Client: The site I'm interested in features a tyrosine at the end of a largely hydrophobic helix face. The target is a response regulator receiver protein from Enterococcaceae: MMKVLFDLIPKKQEEMVLFQVHEKVPFLTSIADILEKYKVETILVRDYKKERDVYLDLFSIFYIEYLDRKCFFYTENEVYERRLTLAQLMKELPEPFIQISKTTILNIYMVKEINSSLLNGNLYVTLQNTEELLVSRYFSKALKEKIDQTFRNK

My starting design is a 90-residue minibinder: MKTLEEIYEEYMEKLEKDPKGDFDKLVDELIEELAKVVKDSKQFNINQAIIFILIVGYDQYEKGVSDEELKKKLEEALDKFLFRVYRRRR

The predicted pose of the binder on its target:
Amino acid sequence: MMKVLFDLIPKKQEEMVLFQVHEKVPFLTSIADILEKYKVETILVRDYKKERDVYLDLFSIFYIEYLDRKCFFYTENEVYERRLTLAQLMKELPEPFIQISKTTILNIYMVKEINSSLLNGNLYVTLQNTEELLVSRYFSKALKEKIDQTFRNK
Amino acid sequence: MKTLEEIYEEYMEKLEKDPKGDFDKLVDELIEELAKVVKDSKQFNINQAIIFILIVGYDQYEKGVSDEELKKKLEEALDKFLFRVYRRRR
């Protein structure tokens, strides 16, 4: 069994994982890739009301909306902003984030339920805070597939 | 309430005492306990919990579980863990 050691560092230093091994087996690369994919990161955003910058926990974001050449980050209690396009932002966002319209990116971890209208086929997402978001038709298939893949084994 | 270190030590001891234990059941139990501890915590505790789940996966790799099976199970476990941590309630 691999020995586990803890080395405490000052809070201003970036945390890391160090594997001390006799041979780098391919599975260690898989573990490193999974860690990079799932680790919680922050994004630098501006608190609009307080006019200051904040490091926001990415996974705490419910959804992001592009309006007036800015991205607005909606969380449970606050709205933050950053001057970016959705295309630029999508390059930085981890896998639970998916675009659901021309102007909206959703965090699927915050989804409570997904409903569709039998009459017109439009999807609506209900979030944990009871907000409802319309999913445009162009993005509906991709959203259904991502939800199925992420939560298939429940 | 248990700390992350106490949970880690408890589960590493379980793995040593019962090396033939059911991996899926053990990981499900670990996810539940870790989610309780980190639910209102800073991001650093959440990342430490992710690392603990991955260490359990590496222990199973050393015991001969296939790379493909473990990768799939670890990604499913981390999605489940993060979903529970960030989903406010059930």

Consultant: The structures and binding changes we discuss all come from computational prediction rather than measurement.

Client: In the binder, do I to A at position 55, D to N at 59 and E to K at 75 weaken or strengthen binding?

Consultant: They strengthen predicted binding, making this variant the baseline. N59 hydrogen-bonds to the target's M2 backbone, while the smaller A55 only grazes its V4. K75 still lies against target I34 and Y38, though the salt bridge to K37 goes. No single substitution can take the credit.

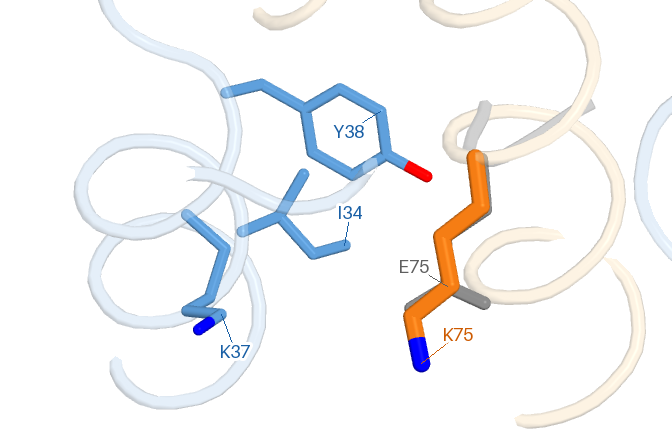
E to K at position 75, old side chain gray and new orange, with target I34, K37 and Y38 in blue. Only one of the repeated predictions is pictured each time, with dashes for its possible hydrogen bonds; some don't hold up in repeat predictions, and the text doesn't count them.

Client: Tell me whether Y to G at position 61, K to R at 72 and L to G at 78 affect binding.

Consultant: They seem to: predicted binding weakens sharply, with no reliable placement of the binder. Y61 covers target V25 and F27, L78 meets target Y38, and K72 has no steady partner. Glycine probably strips away that packing and loosens the helices.

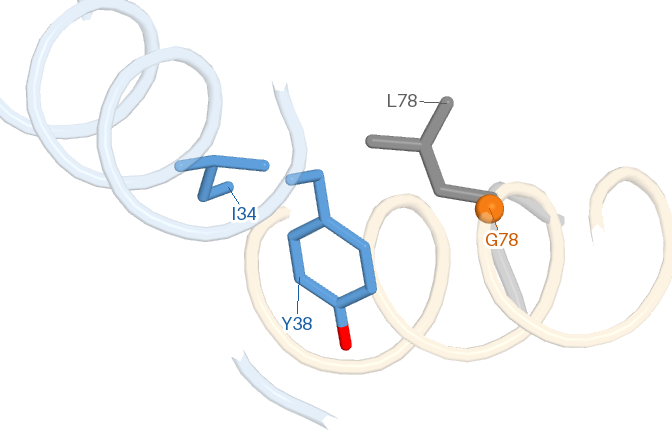
L to G at position 78, overlaid on the baseline's pose, near target I34 and Y38.

Client: True or false: I to V at position 31 with F to I at 83 would boost affinity.

Consultant: True, predicted affinity rises, and both carry forward. Position 31 stays off the interface. I83 keeps the contacts with target Y109 and F151, and the binder's R87 gains a hydrogen bond to the Y109 backbone. Perhaps the smaller side chain lets the helix settle closer.

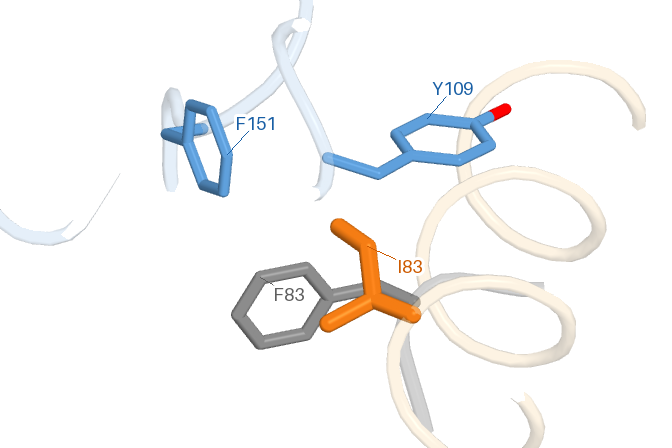
F to I at position 83, beside target Y109 and F151.

Client: Is the variant with Y to F at position 8 and L to R at 74 a stronger binder?

Consultant: No, it's predicted to be far weaker, and its pose is uncertain. Phenylalanine lacks the hydroxyl that likely bonds Y8 to the target's M2 backbone. Arginine puts a charge where L74 brushes the target's oily F27, I31 and I34. Either could hurt.

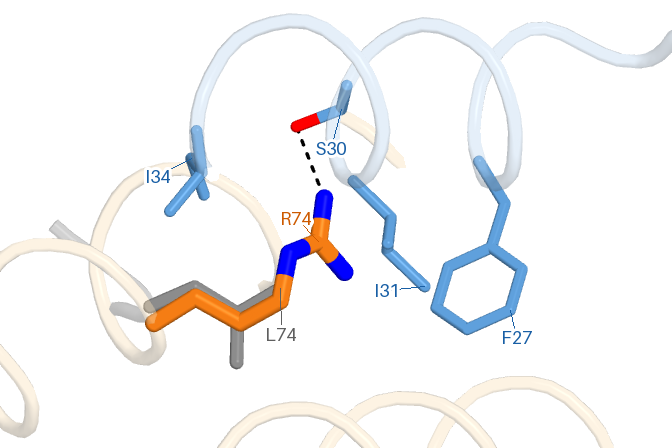
L to R at position 74, near target F27, S30, I31 and I34.

Client: Claim: with L to Y at position 54 and K to I at 75, the variant binds about as well as the baseline. True or false?

Consultant: False; modelled binding is much worse. Y54 still meets target I31, I34 and L35, but I75 loses target Y38, and the binder's N47 loses its hydrogen bond to the target's V40 backbone. The bulkier ring may push its helix out of position.

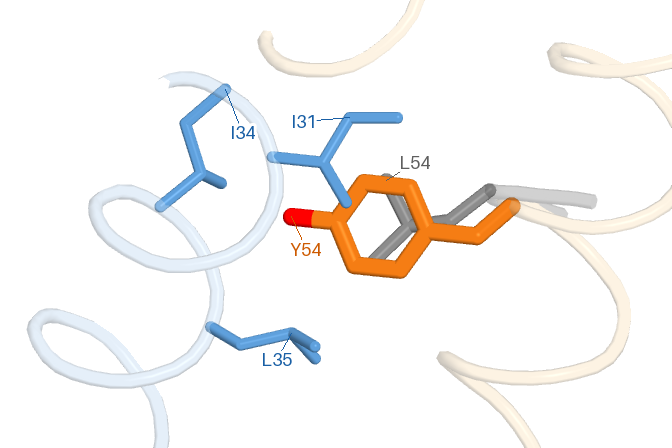
L to Y at position 54, beside target I31, I34 and L35.

Client: Which binds more tightly, the baseline or a variant with K to E at position 75, L to K at 82 and I to F at 83?

Consultant: The baseline, by a wide predicted margin. Positions 82 and 83 let go of the target's aromatic Y38, F59, Y109 and F151, and the binder's D79 loses its bond to Y109. Since E75 and F83 both engage the target in the starting design, charged K82 is the likeliest culprit.

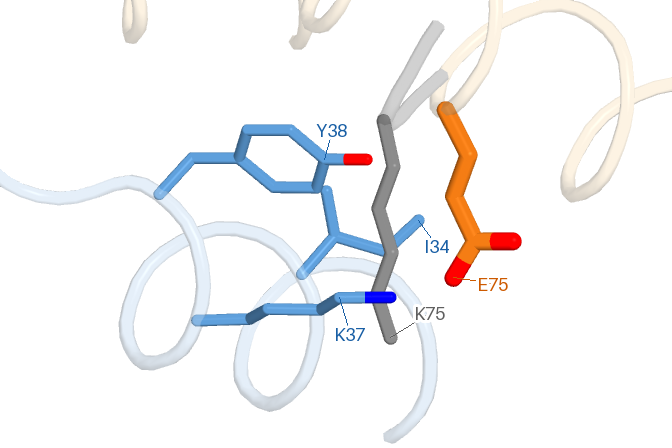
K to E at position 75, near target I34, K37 and Y38.

Client: Do L to V at position 78 and R to N at 88 weaken or strengthen binding?

Consultant: They weaken it in the prediction. V78 still reaches target Y38, perhaps less snugly, while neutral N88 gives up a salt bridge to the target's E76. A new hydrogen bond from binder Q43 to target D57 apparently doesn't compensate.

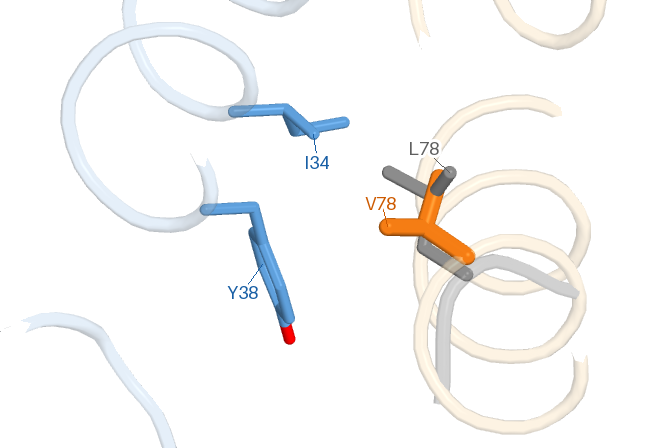
L to V at position 78, beside target I34 and Y38.

Client: Tell me whether L to Y at position 74, E to D at 76 and R to M at 88 affect binding.

Consultant: Apparently so: computed binding drops steeply. Y74 sits more fully against target F27, I31 and I34, but binder positions 76 and 88 lose their salt bridges to target R152 and E76, respectively. The binder's F52 also leaves target V4 and F6, suggesting a shifted fit.

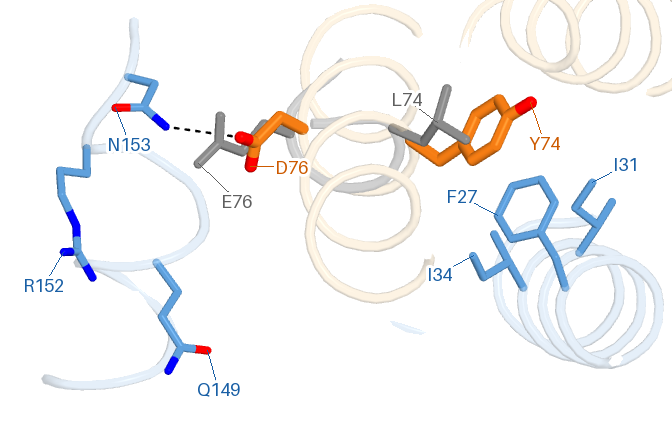
L to Y at position 74 and E to D at 76, with target F27, I31, I34, Q149, R152 and N153.

Client: True or false: Y to N at position 8, Y to R at 61 and Y to N at 86 would raise affinity.

Consultant: False; expected affinity falls a long way. N8 loses the bond to the target's M2 backbone, and R61 loses target V25. Y86 spans target V40, D57, F59 and S60, hydrogen-bonding to D57, whereas N86 keeps only F59. Asparagine is probably too short to replace these rings.

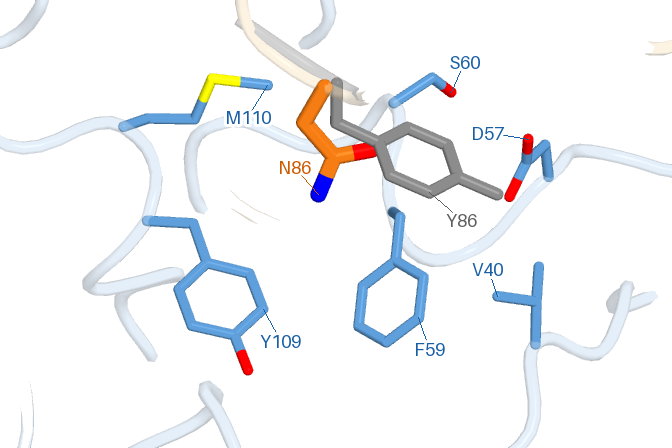
Y to N at position 86, near target V40, D57, F59 and S60.

Client: Is the variant with E to S at position 76 and L to V at 82 a stronger binder?

Consultant: No, it's modelled as much weaker. S76 forfeits the salt bridge to target R152, and V82 keeps target F59 and Y109 but misses Y38. Leucine's reach may matter as well as its oiliness.

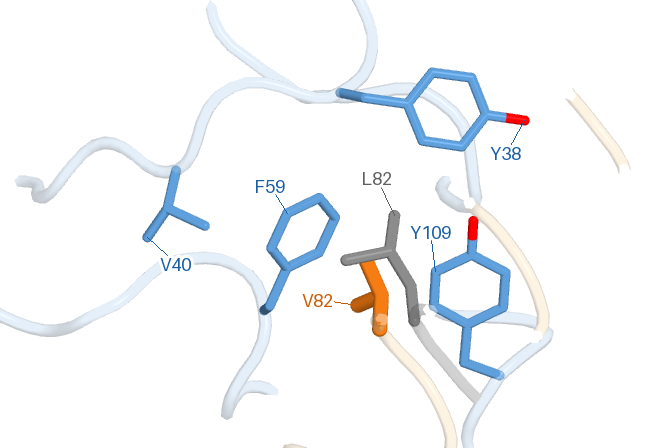
L to V at position 82, among target Y38, V40, F59 and Y109.

Client: Claim: D to N at position 40, Q to P at 43 and F to L at 81 leave binding about equal to the baseline's. True or false?

Consultant: False; this variant is predicted to bind better and becomes the baseline. Unlike the glutamine, P43 rests on target V40, and proline often suits a helix's first turn. Positions 40 and 81 have no lasting target contact before or after, so any contribution from them is probably indirect.

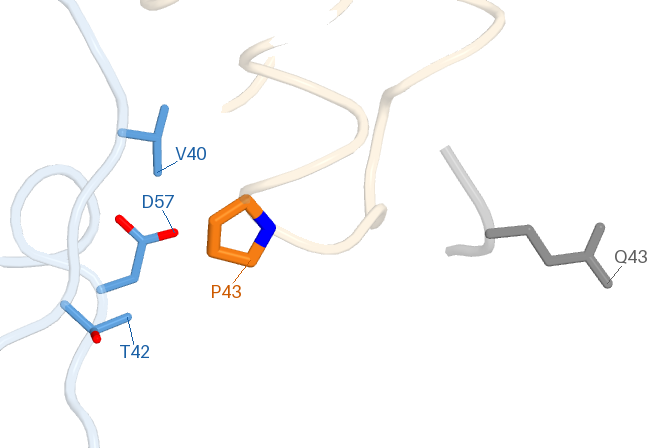
Q to P at position 43, with the old binder overlaid on the new pose, near target V40, T42 and D57.

Client: Compare the baseline with Y to V at position 8, Y to F at 58 and I to W at 83. Which binds more tightly?

Consultant: The predictions strongly favor the baseline. V8 shifts to target F6, losing the M2 backbone bond, and F58 trades target I31 for F27. W83 retains target Y109 and F151, though it may crowd them.

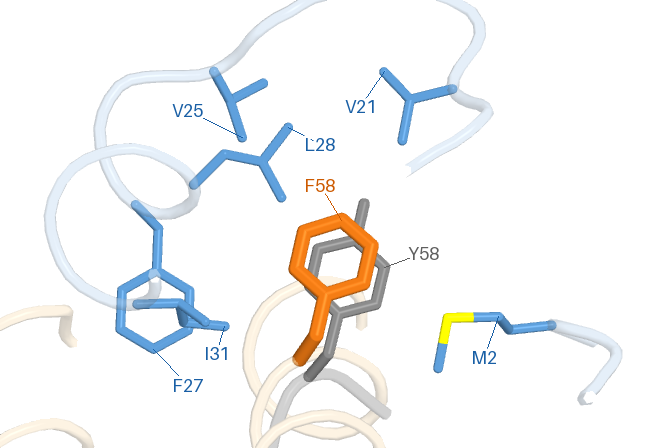
Y to F at position 58, near target M2, F27, L28 and I31.

Client: Do P to Q at position 43, A to V at 55 and D to E at 67 weaken or strengthen binding?

Consultant: They weaken predicted binding. Q43 loses target V40, while V55 only skims target V4 and E67 keeps target F27. That fits a useful role for proline without isolating it.

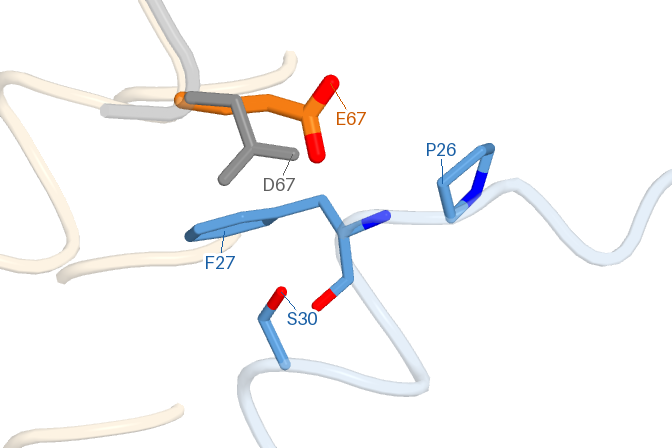
D to E at position 67, beside target P26, F27 and S30.

Client: Tell me whether M to L at position 12, V to I at 27 and F to Y at 52 affect binding.

Consultant: They don't appear to; predicted binding holds about steady, and the baseline stays. These conservative substitutions keep position 12 on target M1 and position 52 on target V4 and F6, while 27 remains outside the interface.

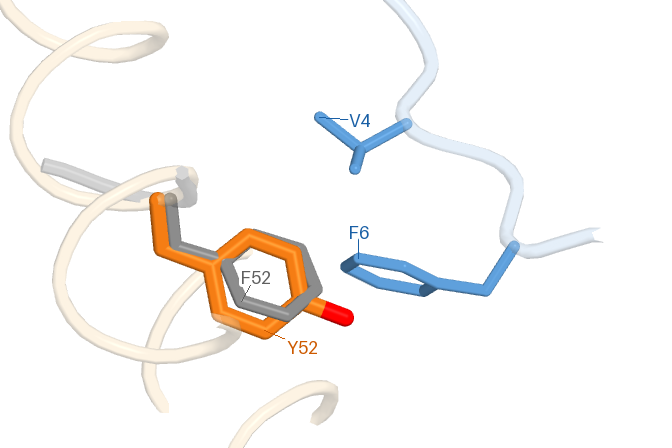
F to Y at position 52, beside target V4 and F6.

Client: True or false: N to A at position 47, Y to I at 58 and Y to F at 61 would boost affinity.

Consultant: False; computed affinity drops greatly. A47 loses the hydrogen bond to the target's V40 backbone, I58 loses target L28, and F61 loses target V25. Polar anchoring and side-chain reach may both matter.

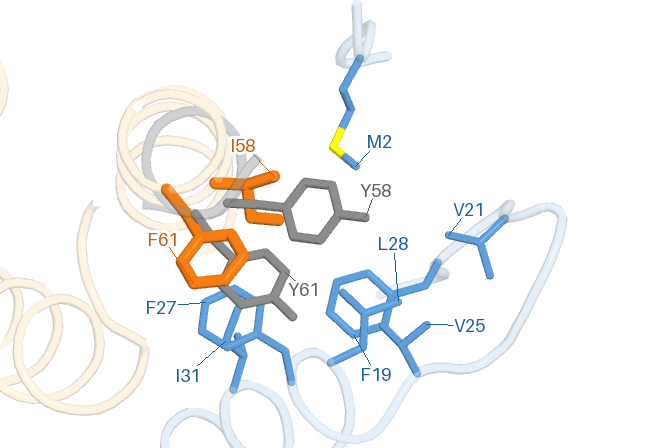
Y to I at position 58 and Y to F at 61, near target M2, V25, F27, L28 and I31.

Client: Which design comes out best overall?

Consultant: The baseline carrying V31, N40, P43, A55, N59, K75, L81 and I83, which is predicted to bind far better than the start, with a confidently modelled interface: MKTLEEIYEEYMEKLEKDPKGDFDKLVDELVEELAKVVKNSKPFNINQAIIFILAVGYNQYEKGVSDEELKKKLKEALDKLLIRVYRRRR

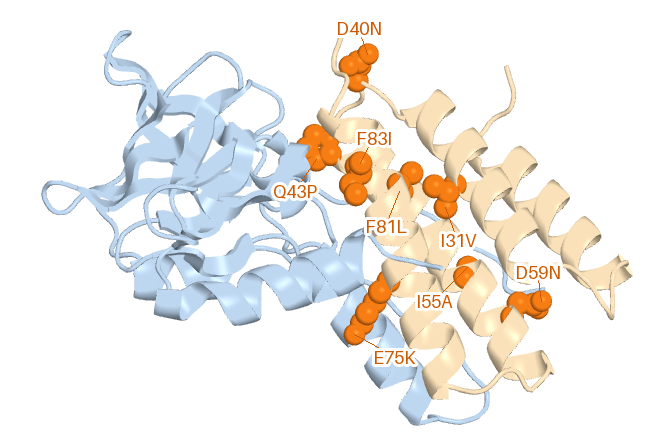
The final complex, target pale blue and binder pale orange, with side chains that differ from the start as orange spheres.

Client: What does this target want from a binder?

Consultant: The predictions favor two helices with fitted hydrophobic faces and polar anchors, though grouped substitutions leave individual roles inferred. On the binder's fourth helix, medium aliphatic L78, L82 and I83 cover target Y38, F59, Y109 and F151. Binder D79 hydrogen-bonds to both tyrosines, and Y86 to target D57.

On the third helix, they favor proline at 43 and asparagine at 47 against target V40, either phenylalanine or tyrosine at 52, leucine at 54, and tyrosines at 58 and 61 around the target's F27 and L28. Another tyrosine, at binder position 8, holds the target's N-terminal backbone.

They argue against charge at 74 or 82, bulky rings at 54 or 74, shortening the leucines at 78 and 82, replacing the interface tyrosines, and giving up the salt bridges made by the binder's E76 and R88.